The target is chicken prolyl 3-hydroxylase 1 (P3H1): SHLVCRTAIDEKQEGRSDNSHEVHVDNCILNAEALVCVKEPPAYTFRDYSAILYLNGDFEGGAFYFTELDAKTQTAEVQPQCGRAVGFSSGSENPHGVKAVTKGQRCAIALWFTL

The starting antibody Fv, with heavy (HC) and light (LC) chains each numbered sequentially: VH: QVQLQQSGPRLVRPSQTLSLTCAISGDSVSSNSAAWSWIRQSPSRGLEWLGRTYYRSKWYNDYAVSVKSRITVNPDTSRNQFTLQLNSVTPEDTALYYCARGHPEYWAFDIWGQGTLVTVSS VL: QSALTQPASVSGSPGQSITISCTGTSSDVGSYNYVSWYQQHPDKAPKVLLYYVSERPSGVSSRFSGSKSGNTASLTISGLQAEDQADYHCSSYTSSKTYVFGGGTKLTVL

In silico complex, binder last:
């Protein structure tokens, strides 16, 4: 497991341009330009399933989202909520990222499973 | 606390082999959570990644194109260290050499050795 | 020549925000989110400030932020302080399974 906390970007910045975590895949190396995800070391190729458990919900922004392999075309979004869990296969079918946290702090636990 | 301690000679003559060692404490050279790199820095060329070794069920190496024909990076599991060998050096190889730990998920160099200034001259 | 292009120098006054650019190609910055930034004070080893474009390690001030658009990554330092005066380096993973660095940017705080 892995505890991840993100705080809003400096209050002096106007826009919400910086994602809290850019789009990636948990068990392969995503090349969004070529639209492939290469399952090879040193990536953690042995991860089969991933989960995120949200520890709080008292923040703005920070939505978890899935994309196509282009890392741009959003296919789904999950709003954070204390105690909410998101489970998904770790492979190329689930590129995902976290949008900018615009106010407060987002905390979650990341888990990975090998079958 | 992970720490990297470098050792090796500071002066190497042209055409010889530059050899440096990086000893690891607080982590294992065979950790599946790390990769082990050599990076050098010179005033004219800045930071330059040279190559790495890492263990994922077997040992792998990746090398920068500019030095690929001359470089070897080897692990030593019994001493928990890794080495740089750069063959056929010229004065252009004069630089401050660093070893560094790469985190494979983040693909960044999060722990650096203290640096070893190597001068190549006759 | 460095593989990634950074401005040679930038300057700012205490309290201001500055941005340092890092321009690569479709084979590195454009294809991968494996972009990192390092701060280096004189006679010291580089210290990672950001990885994965925008992620801050524990202990790095939230005044440091990062973003990427196309082939260009950016480091922004807000609320500039005297201790921010240093060299800043970007790096990226490449399609050849290598890493490349920018030429470095000297930040002067006036």
């Amino acid at each position: 497991s892995h505890l991840v906390c993100r705080t809003a970007i400096d209050e002096k910045q106007e826009g919400r341009s910086d994602n809290s975590h850019e789009v990636h895949v948990d068990n392969c190396i995503l090349n969004a330009e070529a639209l492939v995800c290469v399952k090879e070391p040193p990536a953690y190729t042995f991860r089969d399933y991933s989960a995120i458990l949200y520890l709080n919900g008292d923040f703005e922004g920070g939505a978890f989202y899935f994309t196509e392999l282009d890392a741009k075309t959003q296919t789904a979004e999950v709003q954070p909520q204390c105690g909410r869990a998101v489970g998904f296969s770790s492979g190329s079918e689930n590129p995902h990222g976290v949008k900018a946290v615009t106010k407060g702090q987002r905390c979650a636990i990341a888990l990975w499973f090998t079958l | 606390q992970v720490q990297l301690q470098q050792s090796g000679p500071r002066l190497v003559r042209p055409s010889q082999t530059l050899s440096l060692t990086c000893a690891i404490s607080g982590d294992s050279v065979s950790s599946n959570s790390a990769a082990w790199s050599w990076i050098r820095q010179s005033p004219s060329r800045g930071l330059e990644w040279l190559g790495r070794t890492y263990y994922r069920s077997k040992w792998y190496n990746d090398y920068a194109v500019s030095v690929k024909s001359r470089i070897t990076v080897n692990p030593d599991t019994s001493r928990n260290q890794f080495t740089l060998q750069l063959n056929s050096v010229t004065p252009e190889d004069t630089a401050l050499y660093y070893c560094a730990r790469g985190h494979p998920e983040y693909w960044a160099f999060d722990i650096w050795g203290q640096g070893t200034l190597v001068t190549v001259s006759s | 020549q460095s593989a990634l292009t950074q401005p040679a120098s930038v300057s700012g006054s205490p309290g201001q925000s500055i941005t340092i650019s890092c321009t690569g190609t479709s084979s590195d910055v454009g294809s991968y989110n494996y972009v990192s930034w390092y701060q280096q004070h004189p006679d010291k080893a580089p210290k990672v400030l950001l990885y994965y474009v925008s992620e801050r390690p524990s202990g790095v001030s939230s005044r440091f932020s990062g973003s990427k658009s196309g082939n260009t990554a950016s480091l922004t330092i807000s609320g500039l302080q005297a201790e921010d005066q240093a060299d800043y380096h970007c790096s990226s993973y490449t399609s050849s399974k290598t890493y490349v660095f920018g030429g470095g940017t000297k930040l002067t705080v006036l």

All structures and changes in binding described here are computed predictions, not measurements.

## Design 1

What happens with HC Y54F, HC R56V and LC N33E?

Prediction: The design ranks far lower and is dropped. In the parent, HC Y54 lies against target P41 and P42, while HC R56 and LC N33 hydrogen-bond to the backbones of target P42 and V23. Valine and glutamate side chains cannot donate such bonds, a possible cause, though no reliable pose emerges.

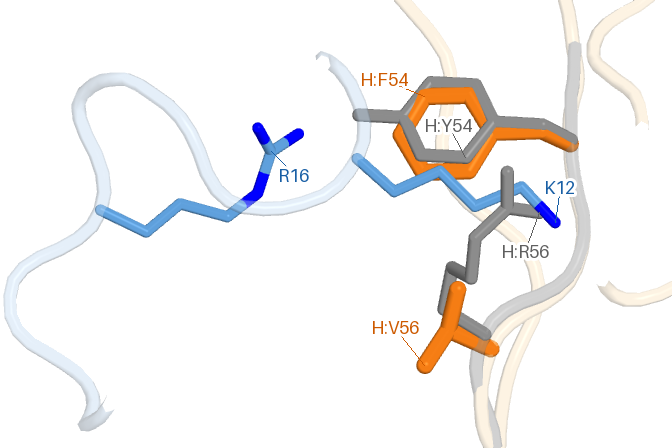
HC R56V and Y54F, parent overlaid, near target K12 and R16, with old side chains gray, new ones orange and target residues blue. Dashes in these pictures mark polar contacts in a single prediction; the text follows the consensus of the predictions, so the two can differ.

## Design 2

How do HC G102D and H103Y fare with LC N33H and E55N?

Prediction: They are expected to help, and form the new parent. LC H33 keeps the bond to target V23 and adds packing against E22 and V23, while LC N55 gives up a salt bridge to target R6. Neither HC position makes much contact, but nearby HC E105 gains a backbone hydrogen bond to target Y44. No swap can be credited alone.

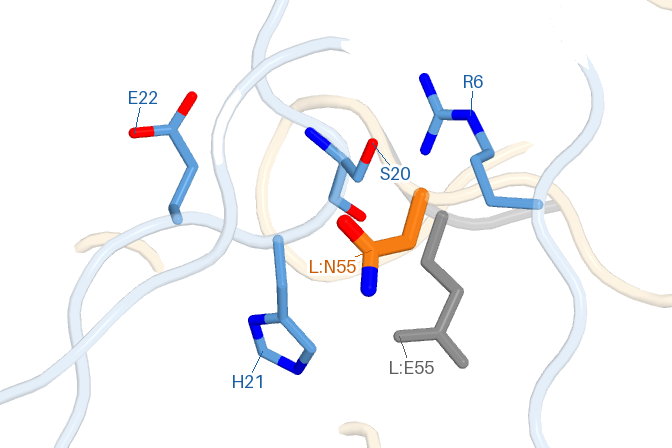
LC E55N beside target R6, S20, H21 and E22.

## Design 3

What does HC E105Y do alone?

Prediction: It brings a large predicted loss, so the parent stays. This CDR-H3 glutamate pairs with target R47 and both packs against and hydrogen-bonds to Y44. Tyrosine instead meets target I29 in a different pose, suggesting that the acid helps position the antibody.

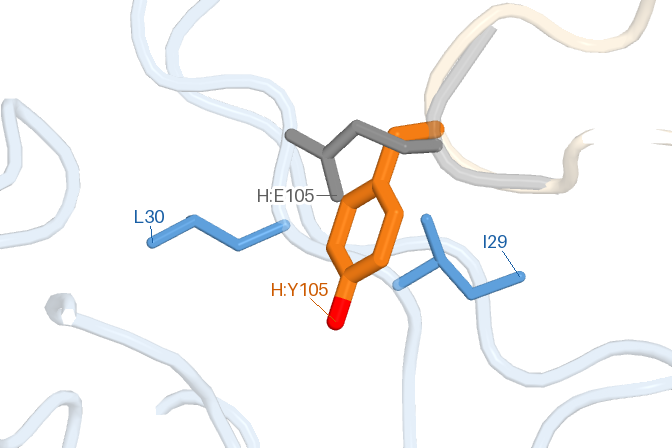
HC E105Y, parent overlaid, with target I29 and L30.

## Design 4

What about HC E105I with LC R56T?

Prediction: The pair ranks far lower and is discarded. Threonine removes a positive charge near target R6 and R16, but isoleucine cannot form the salt bridge to target R47. That loss may dominate, although the pose is too uncertain to tell.

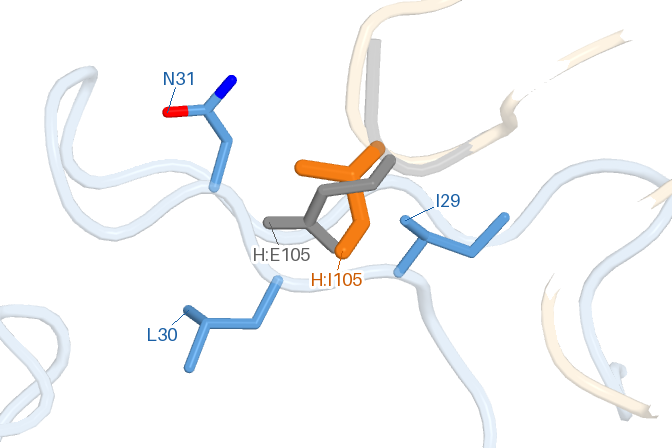
HC E105I, parent overlaid, with target I29, L30 and N31.

## Design 5

Where do LC H33N and R56Y place the design?

Prediction: It ranks slightly higher, and both carry forward. The restored asparagine still bonds to target V23. In CDR-L2, LC Y56 rests against target R6 and bonds to the T7 backbone, plausibly turning repulsion between arginines into useful contact.

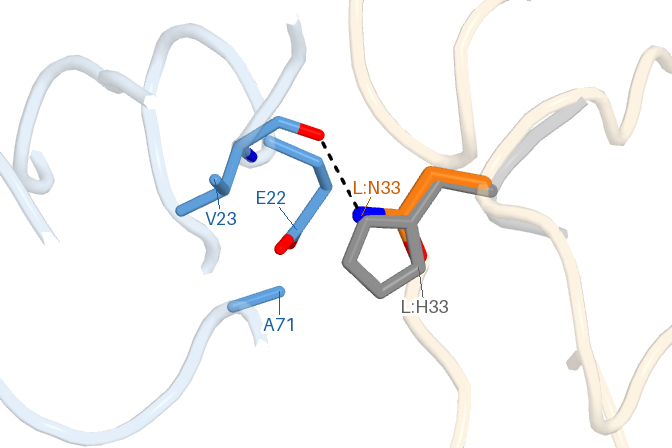
LC H33N beside target E22, V23 and A71.

## Design 6

What follows from HC S33Y and D102E plus LC S31G and Y56E?

Prediction: The rank is about level, and the parent stays. HC Y33 adds packing against target Y44 and F46, HC E102 grazes target P42, and LC E56 forms salt bridges with target R6 and R16. LC G31 loses a hydrogen bond to target N31, and the bond to T7 also goes, so gains and losses may cancel.

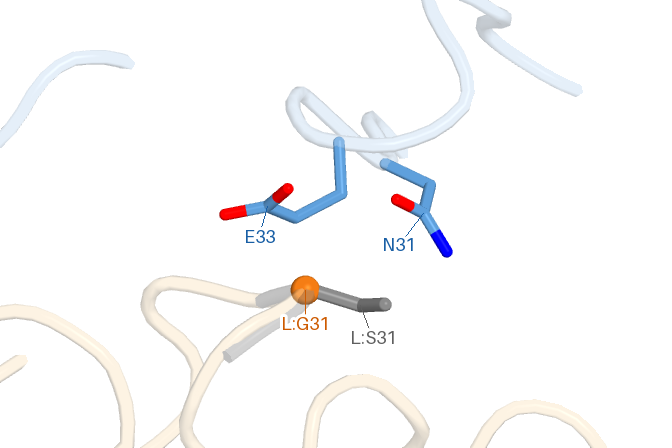
LC S31G with target N31 and E33.

## Design 7

What if HC S33Y and D102E come with LC Y52E, N55Y and Y56E?

Prediction: A slight predicted gain makes this the parent. HC Y33 again meets target Y44 and F46. LC E52 trades ring packing for a hydrogen bond to target H21, LC Y55 covers target V4 and H21, and LC E56 pairs with target R16. Aromatic contact and matched charges may both contribute.

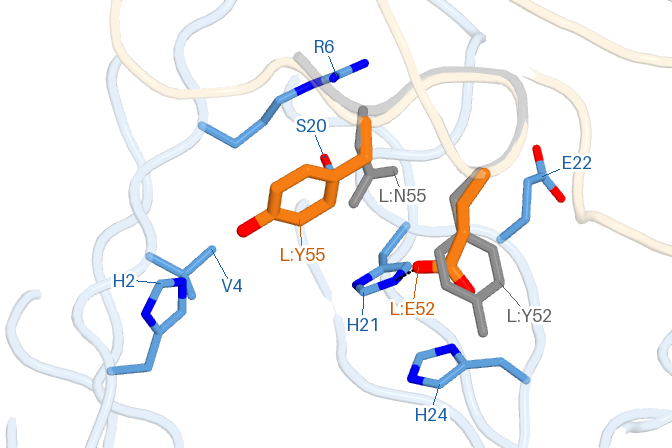
LC N55Y and Y52E among target H2, V4, R6, H21 and H24.

## Design 8

How does HC Y33R fare with LC S31G and N33K?

Prediction: The design is predicted to bind far more weakly and is set aside. HC R33 loses the packing against target F46, and LC G31 loses target N31 and E33. LC K33 gains a salt bridge to target E22 but forfeits the V23 backbone bond. The new charge pair apparently cannot make up the difference.

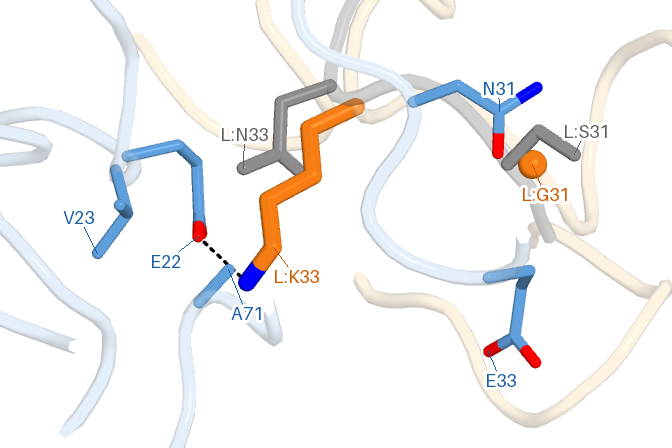
LC S31G and N33K near target E22, V23, N31 and E33.

## Design 9

What comes of HC Y54W, R56F, Y103V and E105Y?

Prediction: They are expected to hurt badly, and none is kept. The swaps alter the CDR-H2 side chains lying against target P41 and P42 and remove the acid facing R47. The new pose is unreliable, but HC E105Y alone ranks far lower in design 3 and may suffice here.

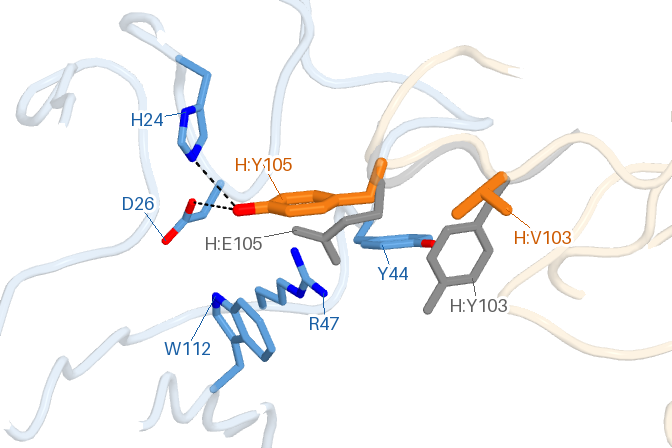
HC E105Y and Y103V with target H24, D26, Y44, R47 and W112.

## Design 10

What is the effect of HC Y33R with LC S31G and Y34R?

Prediction: The predicted loss is large, leaving the parent in place. Contacts with target F46, N31 and E33 go as in design 8, and HC R56 stops packing against target P42. LC position 34 makes only glancing contact before and after, so its share is unclear.

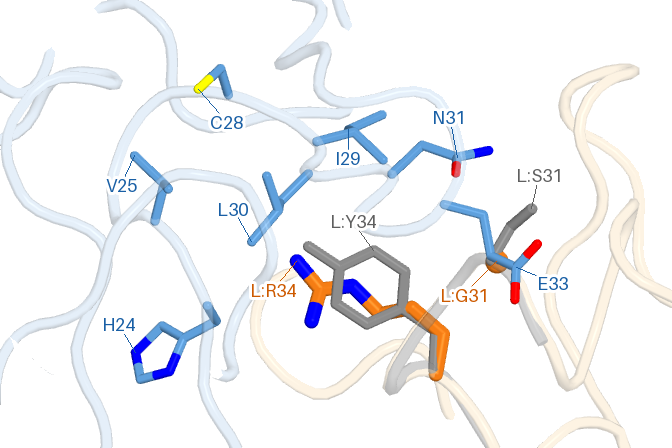
LC S31G and Y34R near target H24, V25, I29, N31 and E33.

## Design 11

How do HC N32H, HC Y33R and LC S31G compare with the parent?

Prediction: This design is predicted to bind worse and is not kept. HC H32 picks up target F46, but HC R33 loses it and sits near the positive target R47. Every design containing HC R33 so far ranks lower, which casts suspicion on it without isolating it.

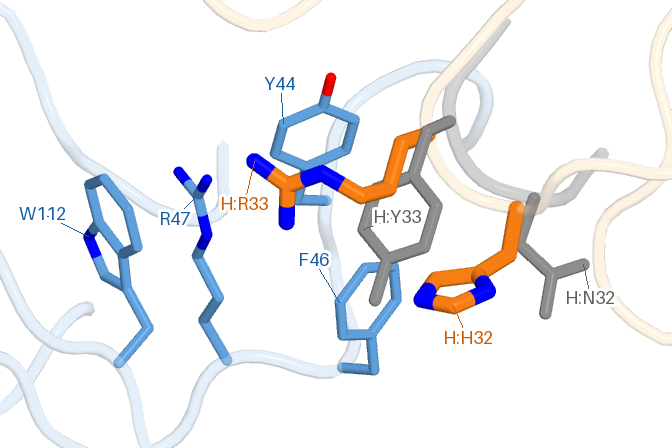
HC Y33R and N32H beside target Y44, F46, R47 and W112.

## Design 12

What do HC A34Y and Y103W do alongside LC V29I and S31G?

Prediction: The design is predicted to bind slightly more tightly and becomes the parent. The larger ring of HC W103 reaches target H2, HC Y106 bonds to that histidine, and HC E105 gains contact with target W112. These additions may outweigh the lost LC S31 side-chain contacts, as glycine keeps the backbone bond to target A32. HC Y34 and LC I29 make no lasting contact.

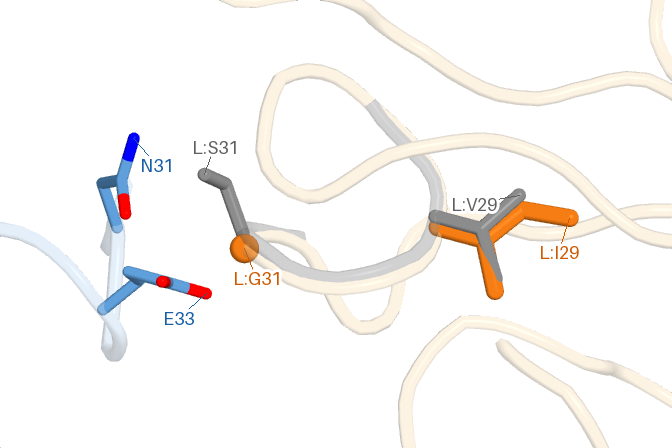
LC S31G and V29I with target N31 and E33.

## Design 13

Does LC V53T change anything?

Prediction: Expected binding is essentially unchanged, and valine stays. The similarly sized but polar threonine loses the packing against target E22, and LC Y55 leaves target H21. These contacts seem to have some slack.

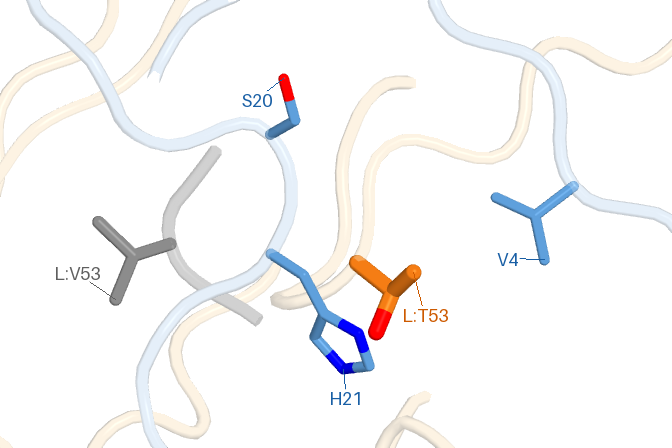
LC V53T, parent overlaid, with target V4, S20 and H21.

## Design 14

What results from HC Y33S, HC I111Y and LC I29V?

Prediction: The design ranks slightly lower and is dropped. HC S33 keeps the backbone bond to target Y44 but has no ring to lay against Y44 and F46. The other positions make no steady contact, so this lost packing is the likeliest cause.

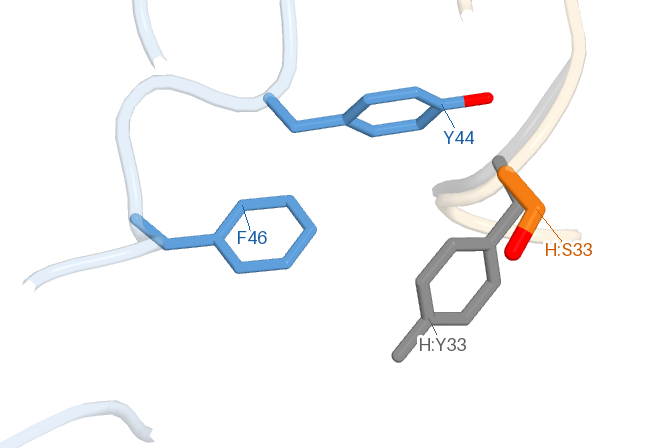
HC Y33S beside target Y44 and F46.

## Design 15

How do HC Y33I, HC E102S and LC Y32S turn out?

Prediction: They give a large predicted loss, and the parent stands. They remove the HC ring facing target Y44 and F46 and the LC ring spanning target I29, L30 and N31. Losing both may be too much, but there is no dependable pose to confirm it.

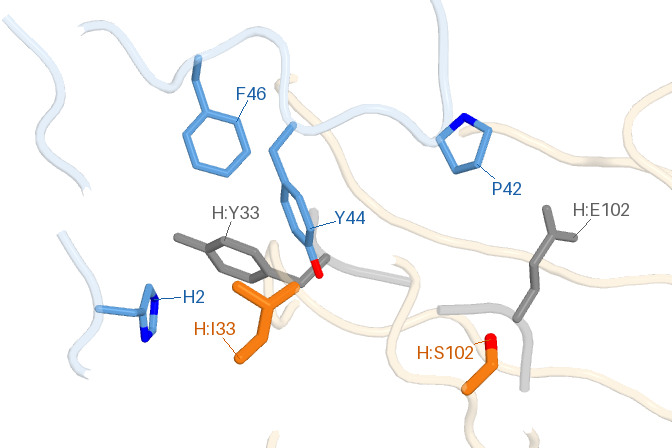
HC Y33I and E102S near target H2, P42, Y44 and F46.

## Design 16

Where does HC V29I with HC Y33E land?

Prediction: It ranks about even with the parent, which stays. HC E33 loses target F46 but holds Y44 and bonds to H2, while HC I29 makes no steady contact. Glutamate may suit this site better than arginine because target R47 is nearby.

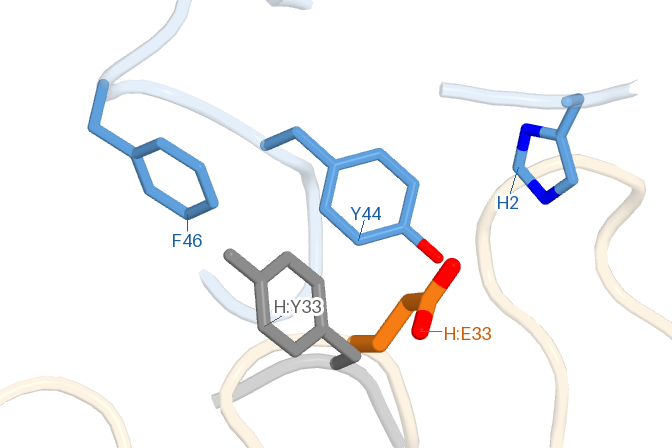
HC Y33E with target H2, Y44 and F46.

## Design 17

What does HC E105L do?

Prediction: It is expected to hurt and is not adopted. Leucine still lies against target Y44, but the hydrogen bond to it, the R47 salt bridge and the W112 contact disappear, and neighbouring HC residues lose target H2. Hydrophobic bulk seems a poor substitute for the acid.

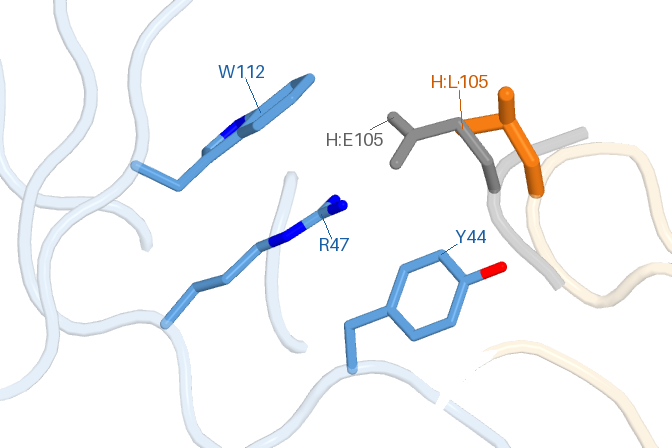
HC E105L beside target Y44, R47 and W112.

## What the target wants

Design 12 is the best overall, ranking far higher than the start with a confidently modelled interface: VH: QVQLQQSGPRLVRPSQTLSLTCAISGDSVSSNYYAWSWIRQSPSRGLEWLGRTYYRSKWYNDYAVSVKSRITVNPDTSRNQFTLQLNSVTPEDTALYYCAREWPEYWAFDIWGQGTLVTVSS VL: QSALTQPASVSGSPGQSITISCTGTSSDIGGYNYVSWYQQHPDKAPKVLLYEVSYEPSGVSSRFSGSKSGNTASLTISGLQAEDQADYHCSSYTSSKTYVFGGGTKLTVL

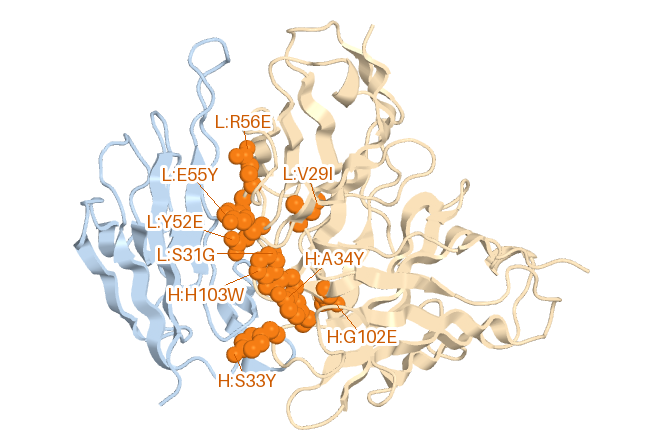
The final complex, target pale blue and binder pale orange, with side chains changed from the start as orange spheres.

The predictions most clearly favor glutamate at HC 105, facing target R47 and Y44. They also favor keeping HC Y54 and R56 against target P41 and P42, LC Y32 against target I29 to N31, and asparagine or histidine at LC 33 for the target V23 backbone, though this evidence comes from combined swaps.

Smaller predicted gains accompany aromatic rings at HC 33, HC 103 and LC 55, and tyrosine or glutamate replacing LC R56 near target R6 and R16. The swaps to avoid are hydrophobic replacements of HC E105 and, less certainly, positive side chains at HC 33, LC 33 and LC 34.